A binder for this site on the DUF3297 family protein of an unclassified Lysobacter had to engage a surface made largely of loops, where arginines, carboxylates and exposed backbone lie among a few nonpolar side chains. The problem was to bury that surface while giving its polar groups partners to replace water.

Target sequence: MTDAMPDRLSNDPRSKFYDEALLDRGIGVRFNGEDRTNIEEYCVSEGWVRVQVGRALDRRGQPMTMKIKGVVEPYLRAPEAE

Starting antibody Fv: VH: EVQLVQSGAEVKKPGASVKVSCKASGYYFTNYHMYWVRQAPGQGLEWIGEIVTSNGAANFNEKFKSRATLTVDTSTSTAYLELSSLRSEDTAVYYCARSRGNYYWGQGTLVTVSS VL: DIQMTQSPSSLSASVGDRVTITCKASQNIDNAVAWFQQKPGKAPKGLIYSASNLHSGVPSRFSGSGSGTDFTLTISSLQPEDFATYYCQQFESAPKTFGQGTKVEIK

All structures and binding changes were computed, and none was checked by experiment. Numbering is sequential along each chain; binder residues are marked heavy-chain or light-chain, and unmarked residues are the target's. Each variant was made from, and compared with, the best design so far, called the template.

## Variant 1: CDR-H2 and CDR-L2

In heavy-chain N55D + light-chain S50Y, the original asparagine hydrogen-bonded to Q52, the G54 backbone and R55, and the serine to the P13 backbone. Provided both edits were present, the binder's hold was predicted to loosen greatly. The tyrosine lay against P13 and R14 without the serine's bond, while the aspartate kept only the R55 contacts. Losing the amide donor may have mattered, although the edits were not separated.

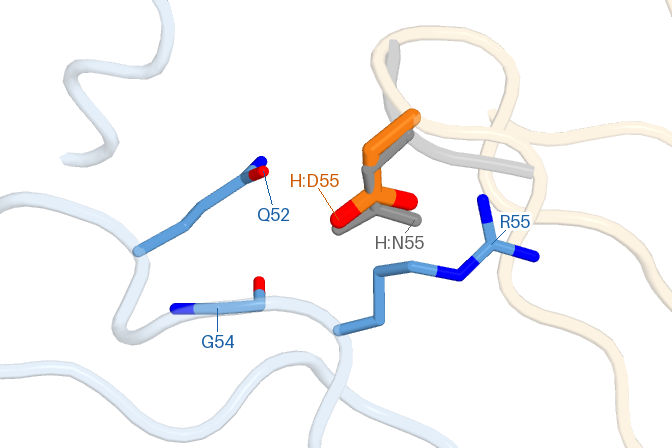
Heavy-chain N55D beside Q52, G54 and R55, with the old side chain gray, the new one orange and target residues blue. These views use one predicted model apiece and draw its polar contacts as dashes; the text goes by what most predictions agree on, which may be fewer bonds.

## Variant 2: Light-chain framework

Light-chain Y49I replaced a ring resting on Y18. The edit was expected to leave the complex essentially unchanged. Isoleucine made no lasting contact, suggesting that the aromatic pairing contributed little.

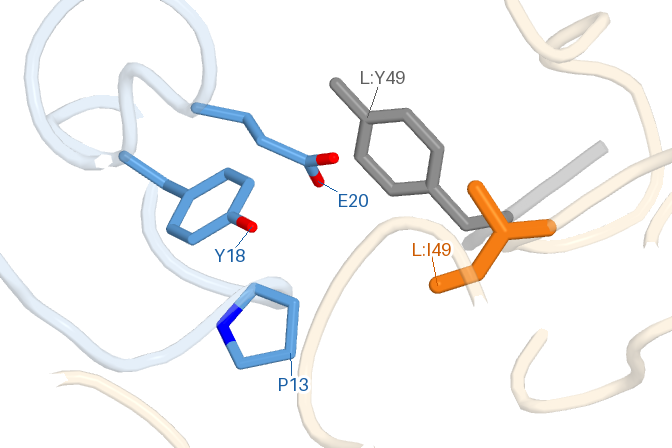
Light-chain Y49I with P13, Y18 and E20.

## Variant 3: CDR-H1 and CDR-H2

Heavy-chain H33Y + A57K altered a histidine lying against P63 and an alanine against R55 and L57. This binder was predicted to engage the target less tightly than the template. Both replacements kept those contacts, and tyrosine added Q62, but heavy-chain N55 lost its bonds to Q52 and G54. Extra bulk, or a positive charge near R55, may have disturbed the loop.

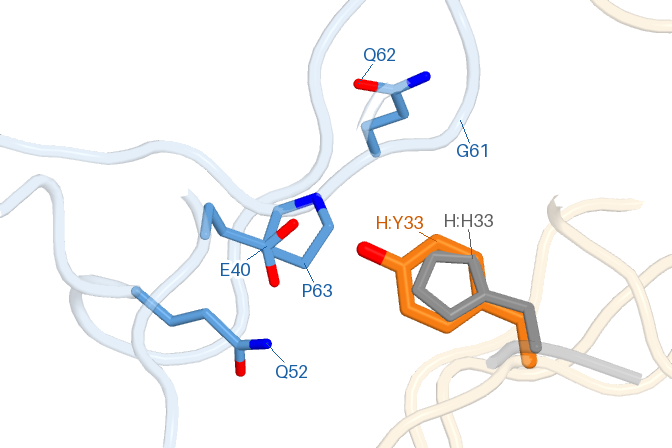
Heavy-chain H33Y with Q52, Q62 and P63.

## Variant 4: CDR-H2

Before heavy-chain V52Y + N59Y, the valine touched P63 and the asparagine bonded to the G61 backbone. With these edits, computed binding came out weaker. Both rings reached L57, but the G61 bond disappeared and heavy-chain H33 left P63, perhaps because two tyrosines crowded the patch.

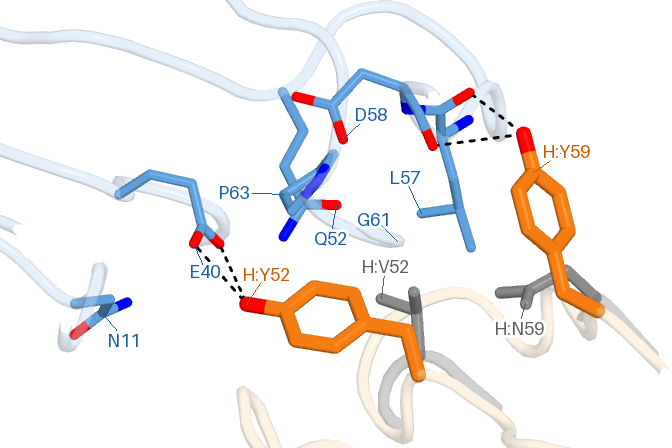
Heavy-chain V52Y + N59Y with L57, G61 and P63.

## Variant 5: CDR-L1 and CDR-L3

Light-chain A32G + F91Y changed an alanine that grazed R14 and a phenylalanine packed against it. Placed in the template, the pair shifted predicted binding favorably, and both edits were carried forward. The R14 contacts remained similar, while light-chain A94 gained a backbone hydrogen bond with R59. Glycine may have made room for the tyrosine hydroxyl and let CDR-L3 settle, but neither edit was tested alone.

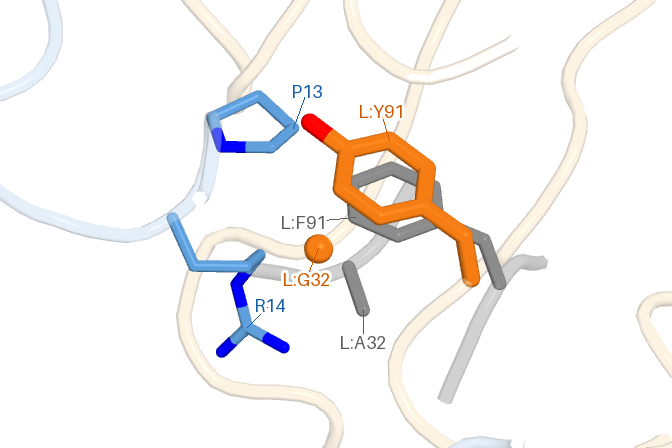
Light-chain A32G + F91Y with P13 and R14.

## Variant 6: CDR-H1

Heavy-chain Y28H exchanged a ring that lay against G26 and R77. For this variant, modelled binding probably persisted unchanged. Histidine retained only R77, so a smaller ring appeared sufficient.

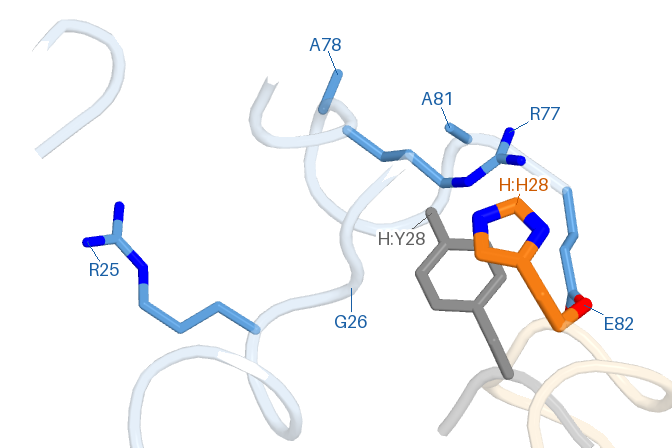
Heavy-chain Y28H with G26 and R77.

## Variant 7: CDR-L1

Light-chain D30I replaced an aspartate salt-bridged to R14. With it present, the hold on the target was predicted to loosen. Isoleucine found no stable partner and no other contacts changed, pointing to the lost charge pair as the likely cause.

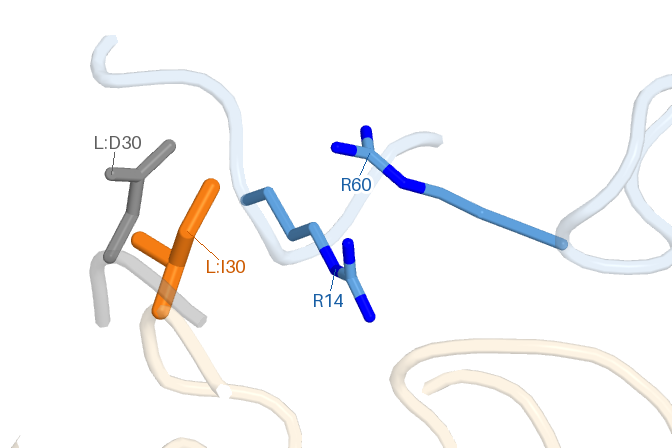
Light-chain D30I with R14 and R60.

## Variant 8: CDR-H1 and CDR-L3

In heavy-chain T30L + light-chain A94I, the threonine had no persistent contact, and the alanine shared a backbone hydrogen bond with R59. The pair was expected to strengthen the complex and entered the template. Isoleucine kept that bond and also covered R60 and G61, plausibly burying more of the loop. Leucine made no lasting contact, yet nearby heavy-chain Y27 gained contact with D24, and heavy-chain Y28 bonded to D24 and R77. Either edit could therefore have contributed.

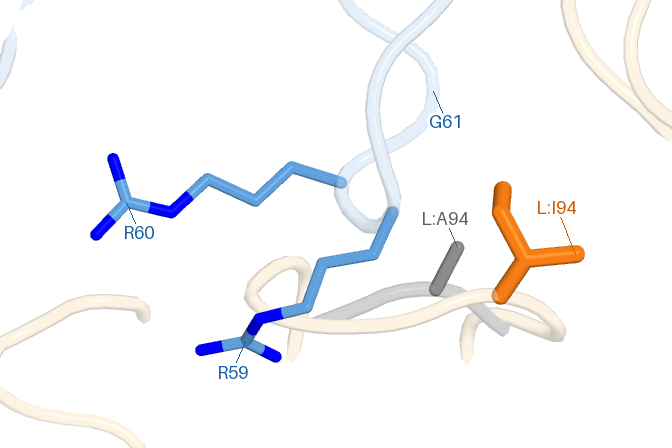
Light-chain A94I with R59, R60 and G61.

## Variant 9: CDR-L3

Light-chain K96Y replaced a lysine bonded to the R60 backbone. This binder was predicted to engage the target about as tightly as the template. Tyrosine preserved the bond and added one to Q62, while CDR-H1 traded some contacts for others. A positive charge seemed unnecessary here.

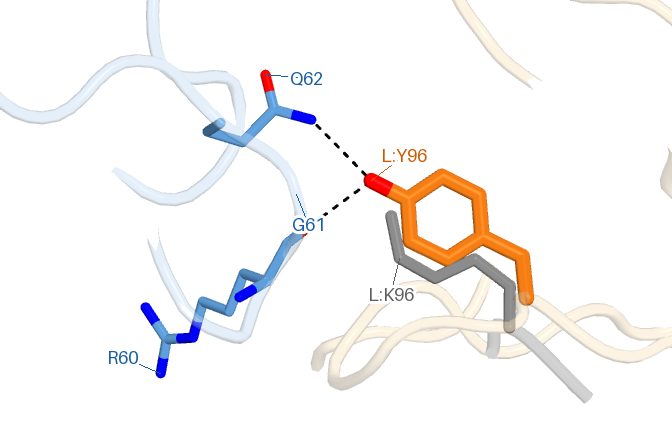
Light-chain K96Y with R60, G61 and Q62.

## Variant 10: CDR-H1

Heavy-chain N31S shortened a residue that touched L23 and bonded to its backbone. Computed binding came out stronger, and the edit joined the template. Serine made the same contacts, so these did not explain the gain; a shorter side chain may simply have been easier to order.

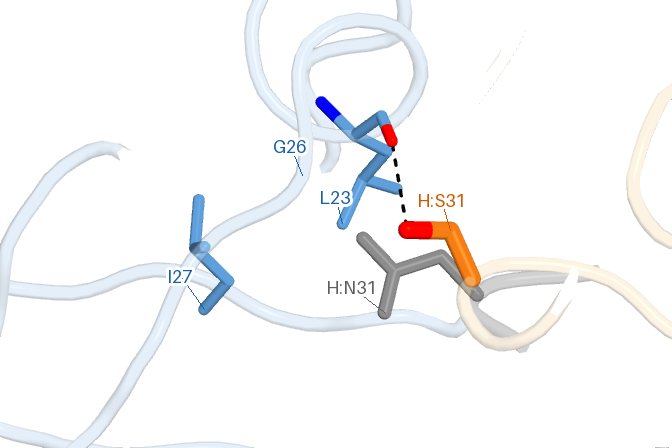
Heavy-chain N31S with L23, G26 and I27.

## Variant 11: CDR-H1 and CDR-H3

Heavy-chain Y27F + R98L changed a tyrosine resting on D24 and an arginine salt-bridged to E20 and D24. The pair shifted predicted binding very unfavorably. Phenylalanine only brushed D24, leucine made no lasting contact, and CDR-H1 lost bonds to the L23 and D24 backbones. Depriving the acidic helix of its counter-charge was the likeliest cause, although the missing hydroxyl may have shared in it.

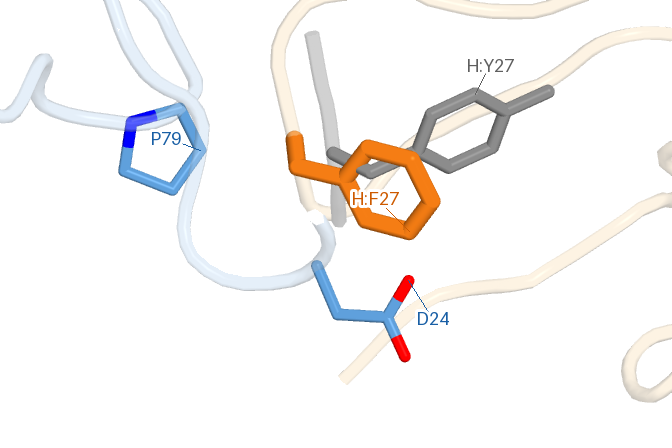
Heavy-chain Y27F with D24 and P79, the old binder laid onto the new pose.

## Variant 12: CDR-H2 and CDR-L2

Before heavy-chain A57I + light-chain S50Q, the alanine lay against R55 and L57, and the serine bonded to the P13 backbone. Modelled binding probably stayed as it was. Isoleucine kept the alanine's partners and glutamine leaned on R14 instead of P13, while heavy-chain N55 lost G54 and R55 but retained Q52. Added packing may have offset the lost bonds.

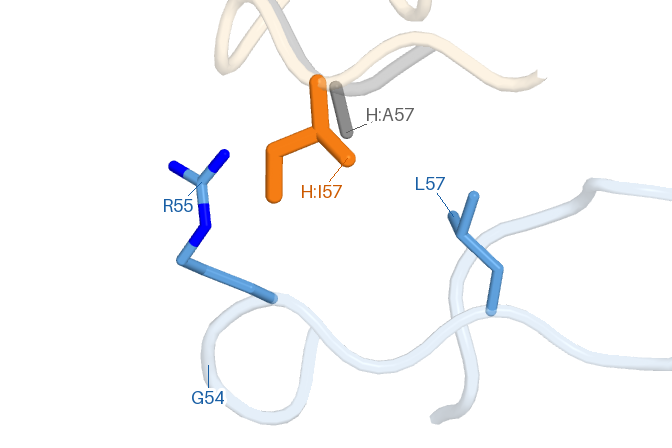
Heavy-chain A57I with G54, R55 and L57.

## Variant 13: CDR-H2

Heavy-chain E50Q neutralized a glutamate that skimmed G61 and Q62. With it, the binder's grip was predicted to hold steady. Glutamine bonded to the G61 backbone as heavy-chain N59 released it, apparently swapping one donor for another.

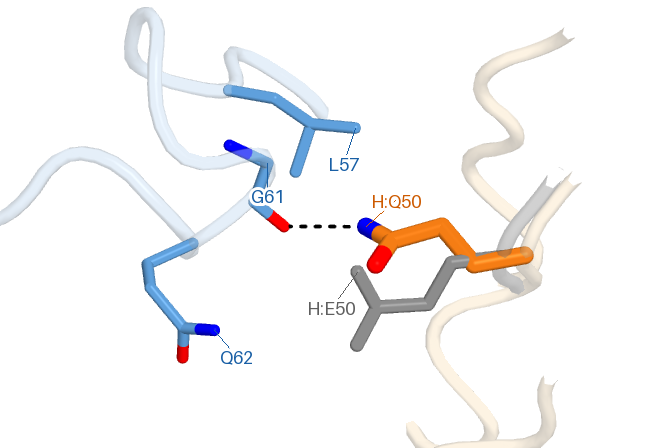
Heavy-chain E50Q with L57, G61 and Q62.

## Variant 14: CDR-H1 and CDR-L1

In heavy-chain Y32F + light-chain N31D, the tyrosine packed against L23 and D24 and bonded to D24 and the E20 backbone; the asparagine grazed R14. The pair was expected to leave the complex about as stable. Phenylalanine kept the packing without the bonds, and aspartate formed a salt bridge with R14, so a loss and a gain may have cancelled.

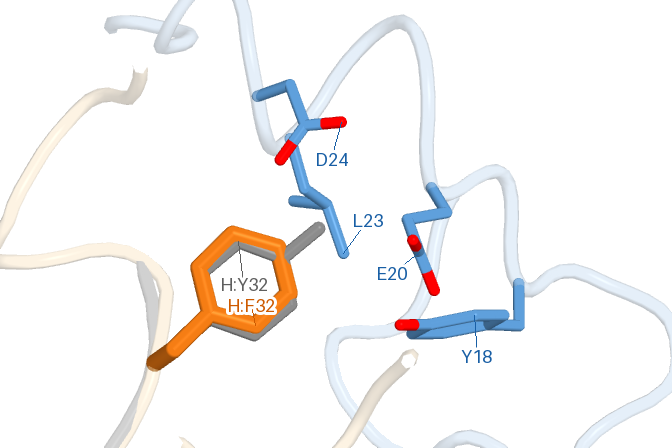
Heavy-chain Y32F with E20, L23 and D24.

## Variant 15: CDR-H3 and CDR-L3

Heavy-chain N102P + light-chain S93T altered an asparagine with no persistent contact and a serine just reaching R59. This binder was predicted to engage the target about as tightly as the template. Proline met E20 and threonine bonded to the R59 backbone, but losses elsewhere, at E20, G54 and P13, may have balanced these gains.

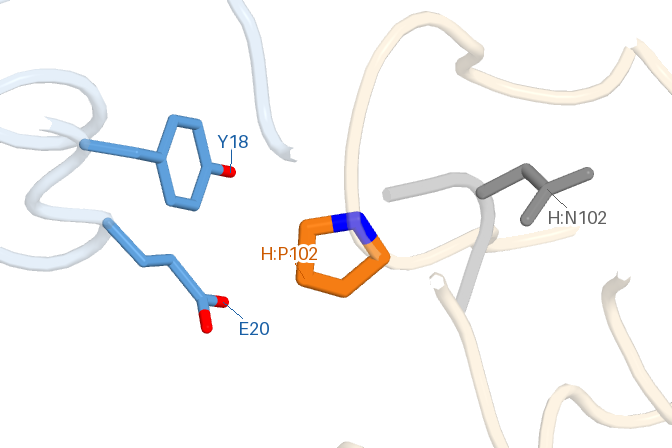
Heavy-chain N102P with Y18 and E20.

## The resulting design

Variant 10 was the best overall, carrying heavy-chain T30L + N31S and light-chain A32G + F91Y + A94I. It was predicted to bind far better than the starting design, with a confidently modelled interface.

Final sequence: VH: EVQLVQSGAEVKKPGASVKVSCKASGYYFLSYHMYWVRQAPGQGLEWIGEIVTSNGAANFNEKFKSRATLTVDTSTSTAYLELSSLRSEDTAVYYCARSRGNYYWGQGTLVTVSS VL: DIQMTQSPSSLSASVGDRVTITCKASQNIDNGVAWFQQKPGKAPKGLIYSASNLHSGVPSRFSGSGSGTDFTLTISSLQPEDFATYYCQQYESIPKTFGQGTKVEIK

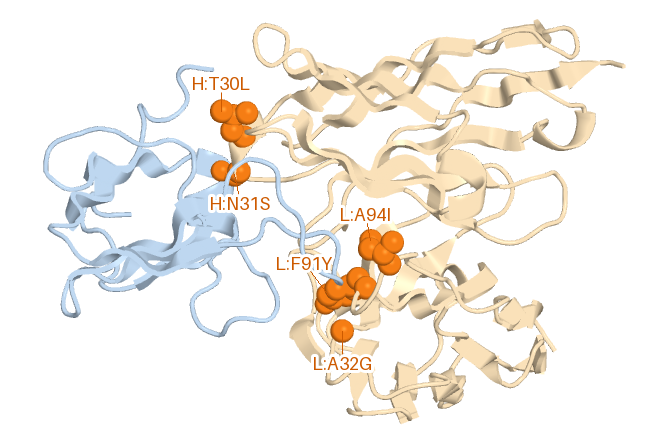
The final complex, with the target pale blue, the binder pale orange and side chains differing from the start as orange spheres.

The predictions favored complementary charge: heavy-chain R98 against E20 and D24, and a carboxylate at light-chain 30 near R14, although that bridge was not among the final model's contacts. Heavy-chain R100, paired with E40, and light-chain E92, paired with R14, R59 and R60, fitted this pattern but were never varied. Also favored were a small hydroxyl side chain at heavy-chain 31, an amide at heavy-chain 55 facing Q52 and, as pairs, light-chain G32 with Y91 and heavy-chain L30 with light-chain I94. Heavy-chain 28 and light-chain 49 and 96 tolerated the substitutions tried.

The predictions argued against replacing salt-bridging residues with aliphatic ones, and against the bulkier pairs tried at heavy-chain 33, 52, 57 and 59 around L57 and P63, although isoleucine at heavy-chain 57 appeared acceptable. They favored keeping the charge pairs and refining the fit around them, since added contacts alone often brought no computed gain.